Target, the Bacilli transcription regulator PadR N-terminal domain-containing protein (possibly a single domain of it): MRAATQFKKGALEMCVLYLLKNEDRYGYDLTQVVNKYVPTTEGALYPVLRRLVKEDFCISYTKESSGGPSRKYYRITSKGEDYLASLIEDWDIFVQNIKKMREDEDNGLNKRVF

Starting minibinder, 64 residues: SMSKKEKKKAGAELFRALESEGIFDGLSPEEREEVEALYEAVMEDDDPDEFMLDAFLSLLRRLL

In silico complex, binder last:
């Protein structure tokens, strides 16, 4: 669904940074957790991760596991935390503004109180 | 069986082959943007996550 895809793309940065605010995570884990709330694919998420690293909103590092393959983890930076705070604020305002418009249209035109 | 380096090389070769055969011309603008963005992200990463390389290869193979 193309409209839903546009909303998801704009929200994915916020989702990723919010999860990384809580703890460092590897890419598979990020994909699985985000997908529980915002359906996404590895193909859509990986470019987001690379952009966040490129812009210094997070860093990546490789962690060796004993006996298994190494994993690439991501860690939010202080710049990333500031960016996340602004994303959350902007998103909340946007959502509330649209919600208010819908409520006003549904109530103001059809229900009058004298 | 395939190393991360081999997967990255195979993905680059497959991407080039699909491009040369005109396969991307049949994609929607959104689909083409996603494939190209993923290709660029993988090629720019000196040490791509193996999970993401598998996703890249899987995407390209679905276009065959």
């Amino acid at each position: 669904m193309r409209a839903a895809t546009q909303f998801k793309k704009g929200a994915l940065e916020m989702c990723v940074l919010y999860l990384l605010k809580n703890e460092d995570r590897y890419g598979y884990d990020l994909t699985q957790v985000v997908n529980k709330y915002v359906p996404t694919t590895e193909g859509a998420l990986y470019p987001v991760l690379r952009r966040l690293v490129k812009e210094d909103f997070c860093i990546s590092y490789t962690k060796e596991s004993s006996g298994g393959p190494s994993r690439k983890y991501y860690r939010i930076t202080s710049k990333g935390e500031d960016y996340l705070a602004s994303l959350i604020e902007d998103w909340d305002i946007f959502v509330q503004n649209i919600k208010k418009m819908r409520e006003d249209e549904d109530n103001g035109l059809n229900k009058r109180v004298f | 069986s395939m190393s991360k380096k081999e997967k990255k090389k195979a993905g680059a070769e497959l991407f080039r082959a699909l491009e040369s055969e005109g396969i991307f011309d049949g994609l929607s603008p959104e689909e083409r943007e996603e494939v190209e963005a993923l290709y660029e992200a993988v090629m720019e990463d000196d040490d791509p996550d193996e999970f993401m390389l598998d996703a890249f290869l899987s995407l390209l193979r679905r276009l065959l």

The site was mostly helical, comprising the target's stretch from Thr41 to Lys54 and the patch around Gly27, along with strand residues Lys72 and Tyr74 and the N-terminal region. All structures and outcomes here were computed, not measured, and real binding may differ. The starting design, the first parent sequence, could not be placed reliably on the target.

Variant 1 changed Phe51 to Gln in binder helix 3 and was computed to be unfavorable. Neither sequence docked convincingly, so no contacts explained the difference.

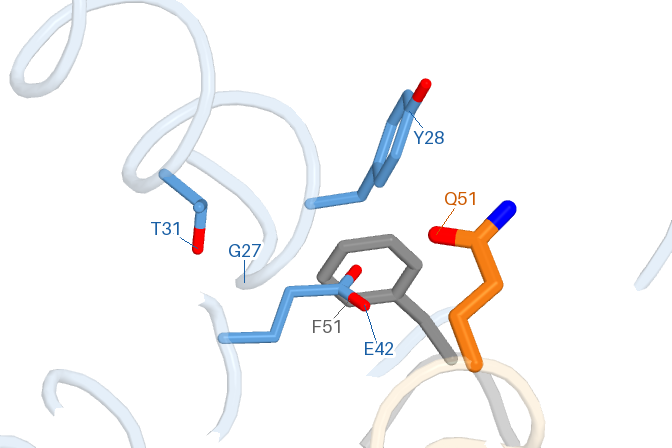
Phe51 to Gln near target Gly27, Tyr28 and Glu42, with the old side chain gray, the new one orange and target residues blue. These views use one predicted model apiece and draw its polar contacts as dashes; the text follows the consensus of the predictions, so the two can differ.

Variant 2, Met52 to Phe in helix 3, greatly improved the modelled interface. The binder now had a defined position, with Phe52 against target Gly27, Glu42, Leu45, Tyr46 and Leu49. A rigid ring probably filled the hollow beside the glycine better than flexible methionine. This became the parent sequence.

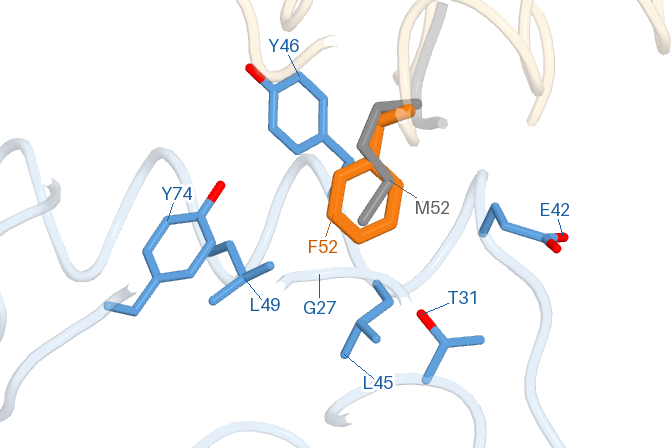
Met52 to Phe among target Gly27, Leu45, Tyr46 and Leu49.

Variant 3 combined Glu44 to Tyr in helix 2 with Asp49 to Glu in the following loop, and was predicted to weaken binding. Tyr44 gave up a salt bridge to target Lys54. Glu49 kept the hydrogen bond to target Tyr74, but traded the backbone hydrogen bond with Tyr46 for a bond to the Gly27 backbone. Binder Asp45 replaced Asp47 as the salt-bridge partner of target Lys72. The parent sequence was kept.

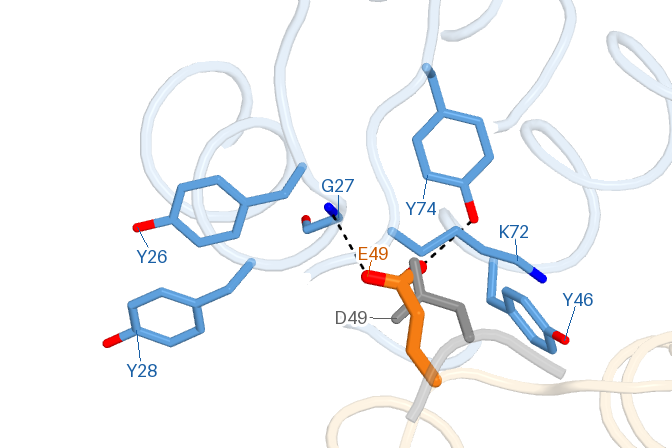
Asp49 to Glu beside target Gly27, Tyr46, Lys72 and Tyr74.

With Ala41 to Phe in helix 2 and Phe52 to Trp, variant 4, the modelled interface deteriorated sharply. Ala41 had rested against target Tyr46 and Pro47, and now the whole placement was uncertain. Either larger side chain might have caused crowding.

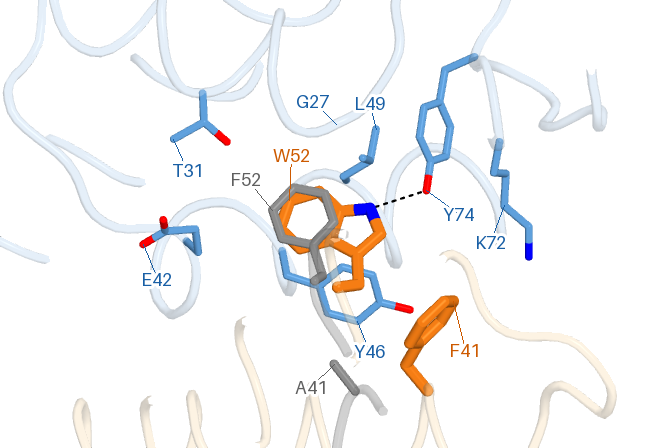
Phe52 to Trp with Ala41 to Phe, showing target Gly27, Glu42, Tyr46 and Leu49.

Variant 5, Ala41 to Trp alone, was computed to be highly unfavorable. The indole lay against target Pro47, Arg50 and Lys54, and the position lost contact with Tyr46. A small residue here probably let the helices approach closely.

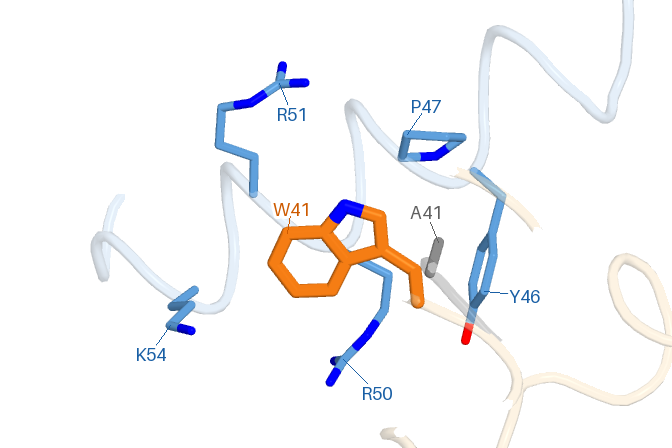
Ala41 to Trp near target Tyr46, Pro47, Arg50 and Lys54.

In variant 6, Phe52 to Asn was predicted to weaken binding severely. No dependable binding mode remained, presumably because a short polar amide could not cover target Leu45, Tyr46 and Leu49.

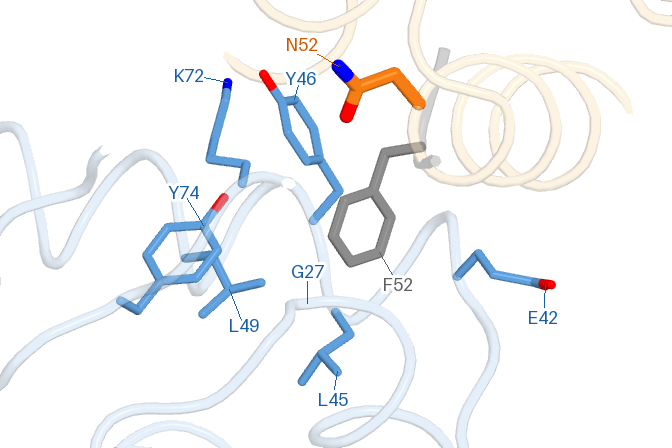
Phe52 to Asn among target Gly27, Leu45, Tyr46 and Leu49.

Variant 7 carried only Glu44 to Tyr and left the modelled interface about as good as before. Tyr44 merely grazed target Arg50. The salt bridge to target Lys54 and the contact of Phe52 with target Leu45 disappeared, while Ala41 gained a backbone hydrogen bond to target Arg50. The bridge thus seemed dispensable, pointing to Glu49 as the likelier liability in variant 3. Tyr44 was not carried forward.

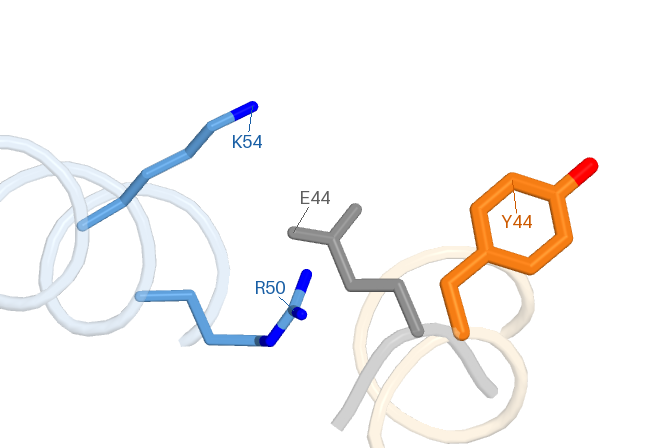
Glu44 to Tyr beside target Arg50 and Lys54.

Variant 8, Phe52 to Leu, was computed to be strongly unfavorable, and the binder no longer settled in a clear position. Hydrophobicity alone was apparently insufficient, as branched leucine lacks the reach and flat face of the ring.

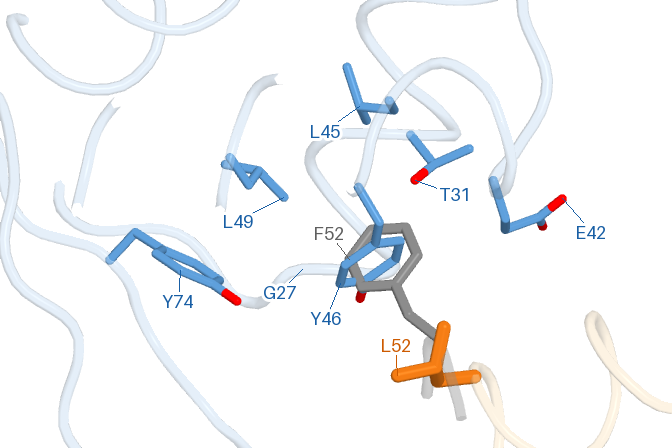
Phe52 to Leu among target Gly27, Leu45, Tyr46 and Leu49.

Phe52 to Glu, variant 9, made the modelled interface deteriorate drastically. Docking became uncertain, plausibly because a carboxylate would have been buried in a largely nonpolar hollow next to target Glu42.

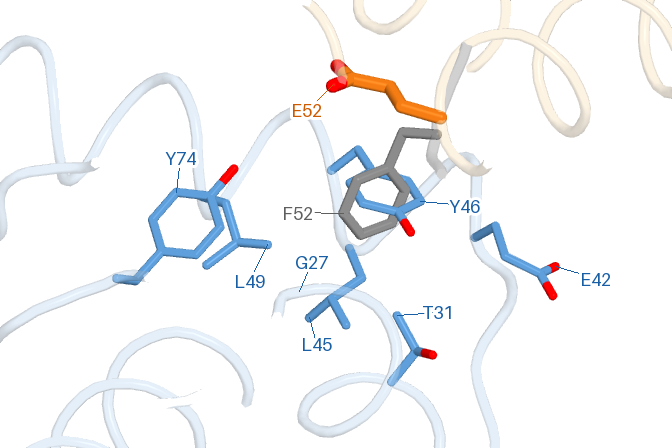
Phe52 to Glu near target Glu42, Leu45, Tyr46 and Leu49.

Variant 10 changed Glu34 to Val in helix 2 and was predicted to weaken binding. Valine still met target Gly43 but could not hydrogen-bond to Thr41 as glutamate had, a likely source of the cost. Binder Phe52 also lost contact with target Leu45.

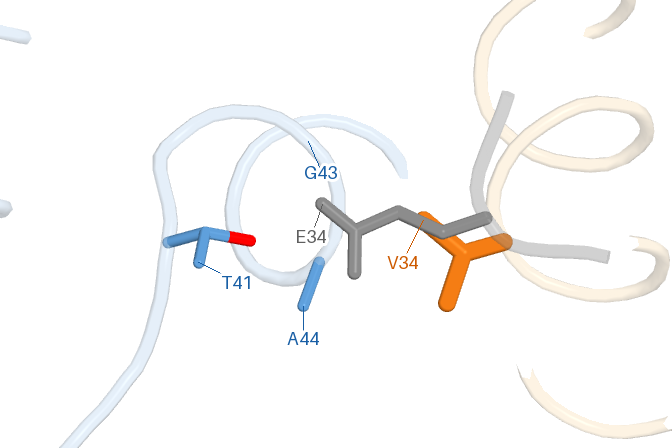
Glu34 to Val beside target Thr41, Gly43 and Ala44.

Variant 11 paired Glu34 to Leu with Val42 to Tyr, both in helix 2, and was computed to be very unfavorable. The hydrogen bond to target Thr41 vanished, and Tyr42 only brushed target Tyr46, where valine had fitted closely. Binder Leu38 also left target Gly43. New salt bridges to target Arg71 and Lys72 apparently could not offset a poorly seated helix.

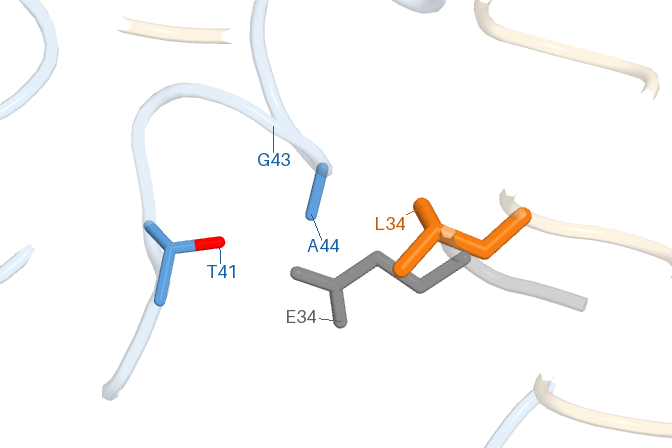
Glu34 to Leu beside target Thr41, Gly43 and Ala44.

In variant 12, the loop substitution Asp47 to Ser was predicted to weaken binding greatly. Serine preserved the backbone hydrogen bond to target Lys72 but not the salt bridge, and binder Glu34 lost its hold on target Thr41 and Gly43. Binder Asp45 paired with the lysine instead, suggesting that the location of the charge mattered.

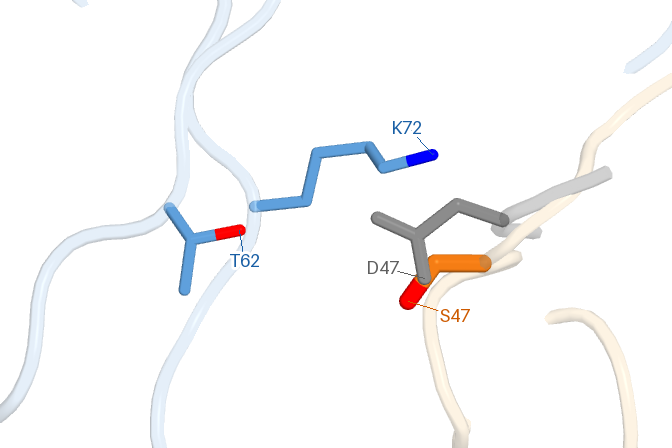
Asp47 to Ser near target Thr62 and Lys72.

Variant 13, Asp49 to Trp, caused a steep deterioration of the modelled interface. Asp49 had nestled against target Tyr46 and Lys72 while hydrogen-bonding to Tyr74. The indole was probably too large and lacked a matching acceptor, and no reliable complex emerged.

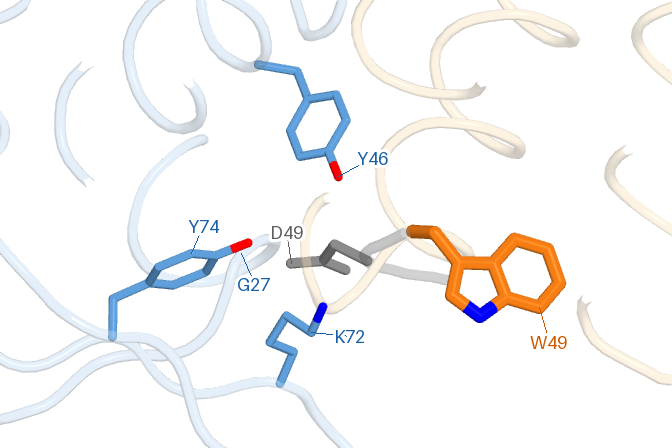
Asp49 to Trp, laid onto the parent's pose, near target Tyr46, Lys72 and Tyr74.

Variant 14 joined Glu30 to Asp in helix 2 with Asp45 to Glu in the loop, a pair computed to be highly unfavorable. The binder's position became unclear. Glu30 had only skimmed target Met1, whereas Asp45 had hydrogen-bonded to target Tyr46 and formed a salt bridge with Arg50. Lengthening Asp45 was therefore the likelier cause, though it was not tested alone.

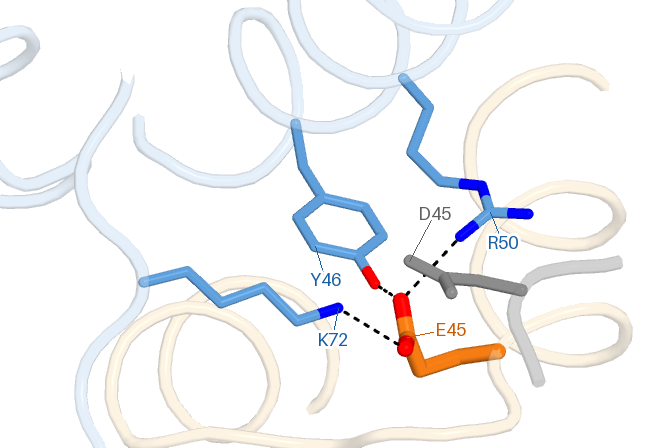
Asp45 to Glu beside target Tyr46, Arg50 and Lys72.

Asp49 to Ile, variant 15, was predicted to weaken binding substantially, again leaving no well-defined complex. Isoleucine could not replace the hydrogen bond to target Tyr74. Taken with glutamate and tryptophan, this suggested a need for both short length and polarity.

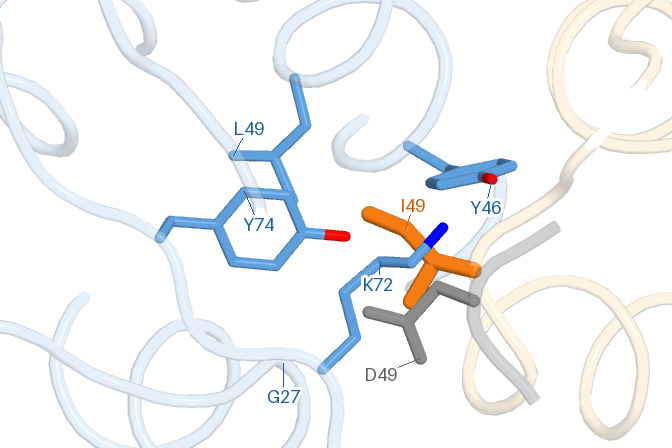
Asp49 to Ile, laid onto the parent's pose, near target Tyr46, Lys72 and Tyr74.

Variant 16 joined Glu30 to Asp with Glu50 to Pro at the start of helix 3, and the modelled interface improved. Asp30 lightly contacted target Arg2 and Thr5 instead of Met1. Pro50 grazed target Ser70 and Lys72, whereas Glu50 had lacked a steady partner. Such faint contacts explained little, although proline may have stiffened the start of the helix. Both substitutions entered the parent sequence, their contributions unresolved.

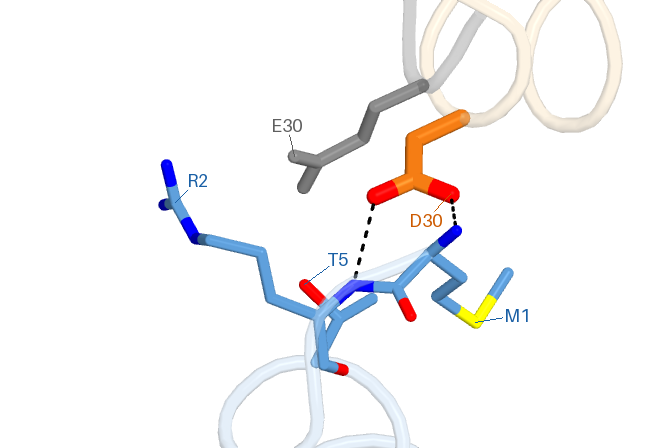
Glu30 to Asp near target Met1, Arg2 and Thr5.

Variant 17, Asp47 to Leu, was computed to be strongly unfavorable. As with serine, the backbone hydrogen bond to target Lys72 survived and the salt bridge did not, supporting a need for negative charge here.

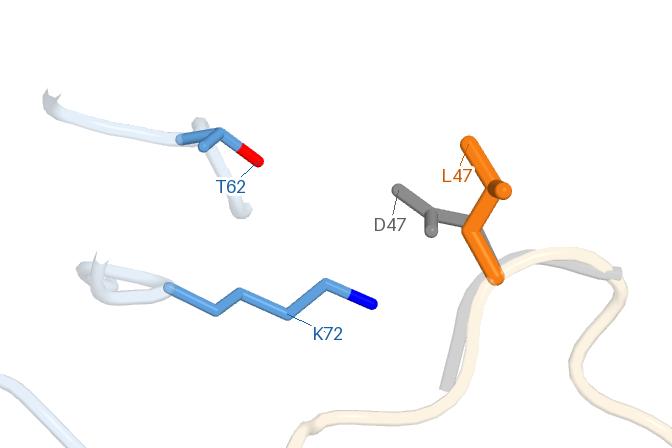
Asp47 to Leu near target Thr62 and Lys72.

With Ala37 to Ile in helix 2 and Phe52 to Met, variant 18, the modelled interface deteriorated greatly. Ile37 lay against target Pro47 as alanine had. Met52 retained target Gly27, Glu42 and Tyr46 but missed Leu45 and Leu49, and binder Glu34 lost its contacts. An underfilled hollow was plausible, though Ile37 may have contributed.

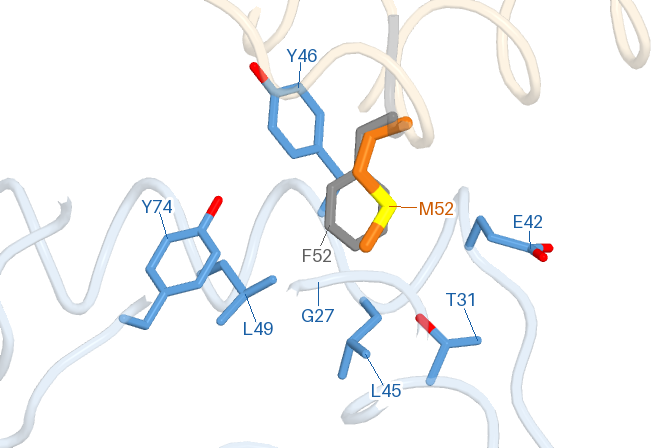
Phe52 to Met among target Gly27, Leu45, Tyr46 and Leu49.

Variant 19 changed Leu38 to Phe in helix 2 and was predicted to strengthen binding greatly. The ring kept leucine's contacts with target Gly43 and Tyr46 and extended to Glu42. Its flat face probably suited the helix surface left open by the glycine. The substitution was kept.

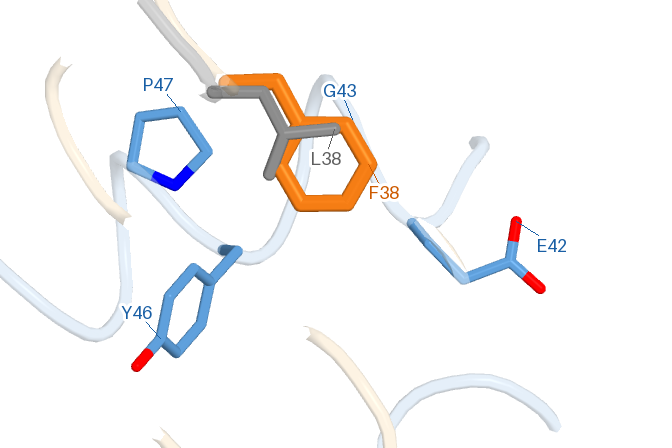
Leu38 to Phe beside target Glu42, Gly43, Tyr46 and Pro47.

Variant 19 was the best design overall, carrying Glu30 to Asp, Leu38 to Phe, Glu50 to Pro and Met52 to Phe. Its interface was modelled with confidence and was computed to be far more favorable than that of the start.

Final sequence: SMSKKEKKKAGAELFRALESEGIFDGLSPDEREEVEAFYEAVMEDDDPDPFFLDAFLSLLRRLL

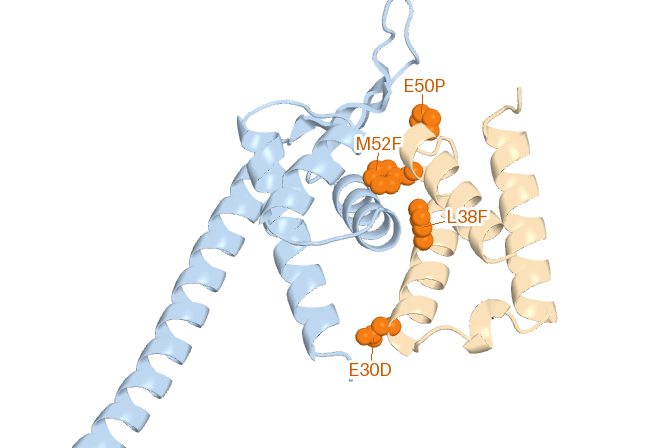
The final complex, with the target pale blue, the binder pale orange and side chains that differ from the start as orange spheres.

The predictions favored a binder that surrounded target Tyr46 and laid aromatic rings over the nearby glycines: Phe52 by target Gly27, Leu45 and Leu49, and Phe38 over target Gly43. Binder Phe51 extended this surface to target Tyr28, while a small Ala41, and possibly a compact Val42, appeared to allow a close fit.

Around that core, they favored short acidic side chains in the loop: Asp45 for target Tyr46 and Arg50, Asp47 for target Lys72, and Asp49 for target Tyr74. Binder Glu34 was preferred as a hydrogen-bond partner for target Thr41, whereas position 44 tolerated tyrosine. The predictions argued against nonaromatic residues at binder position 52, bulk at 41, uncharged replacements at 34, 47 or 49 and, less certainly, lengthening Asp45 or Asp49 to glutamate.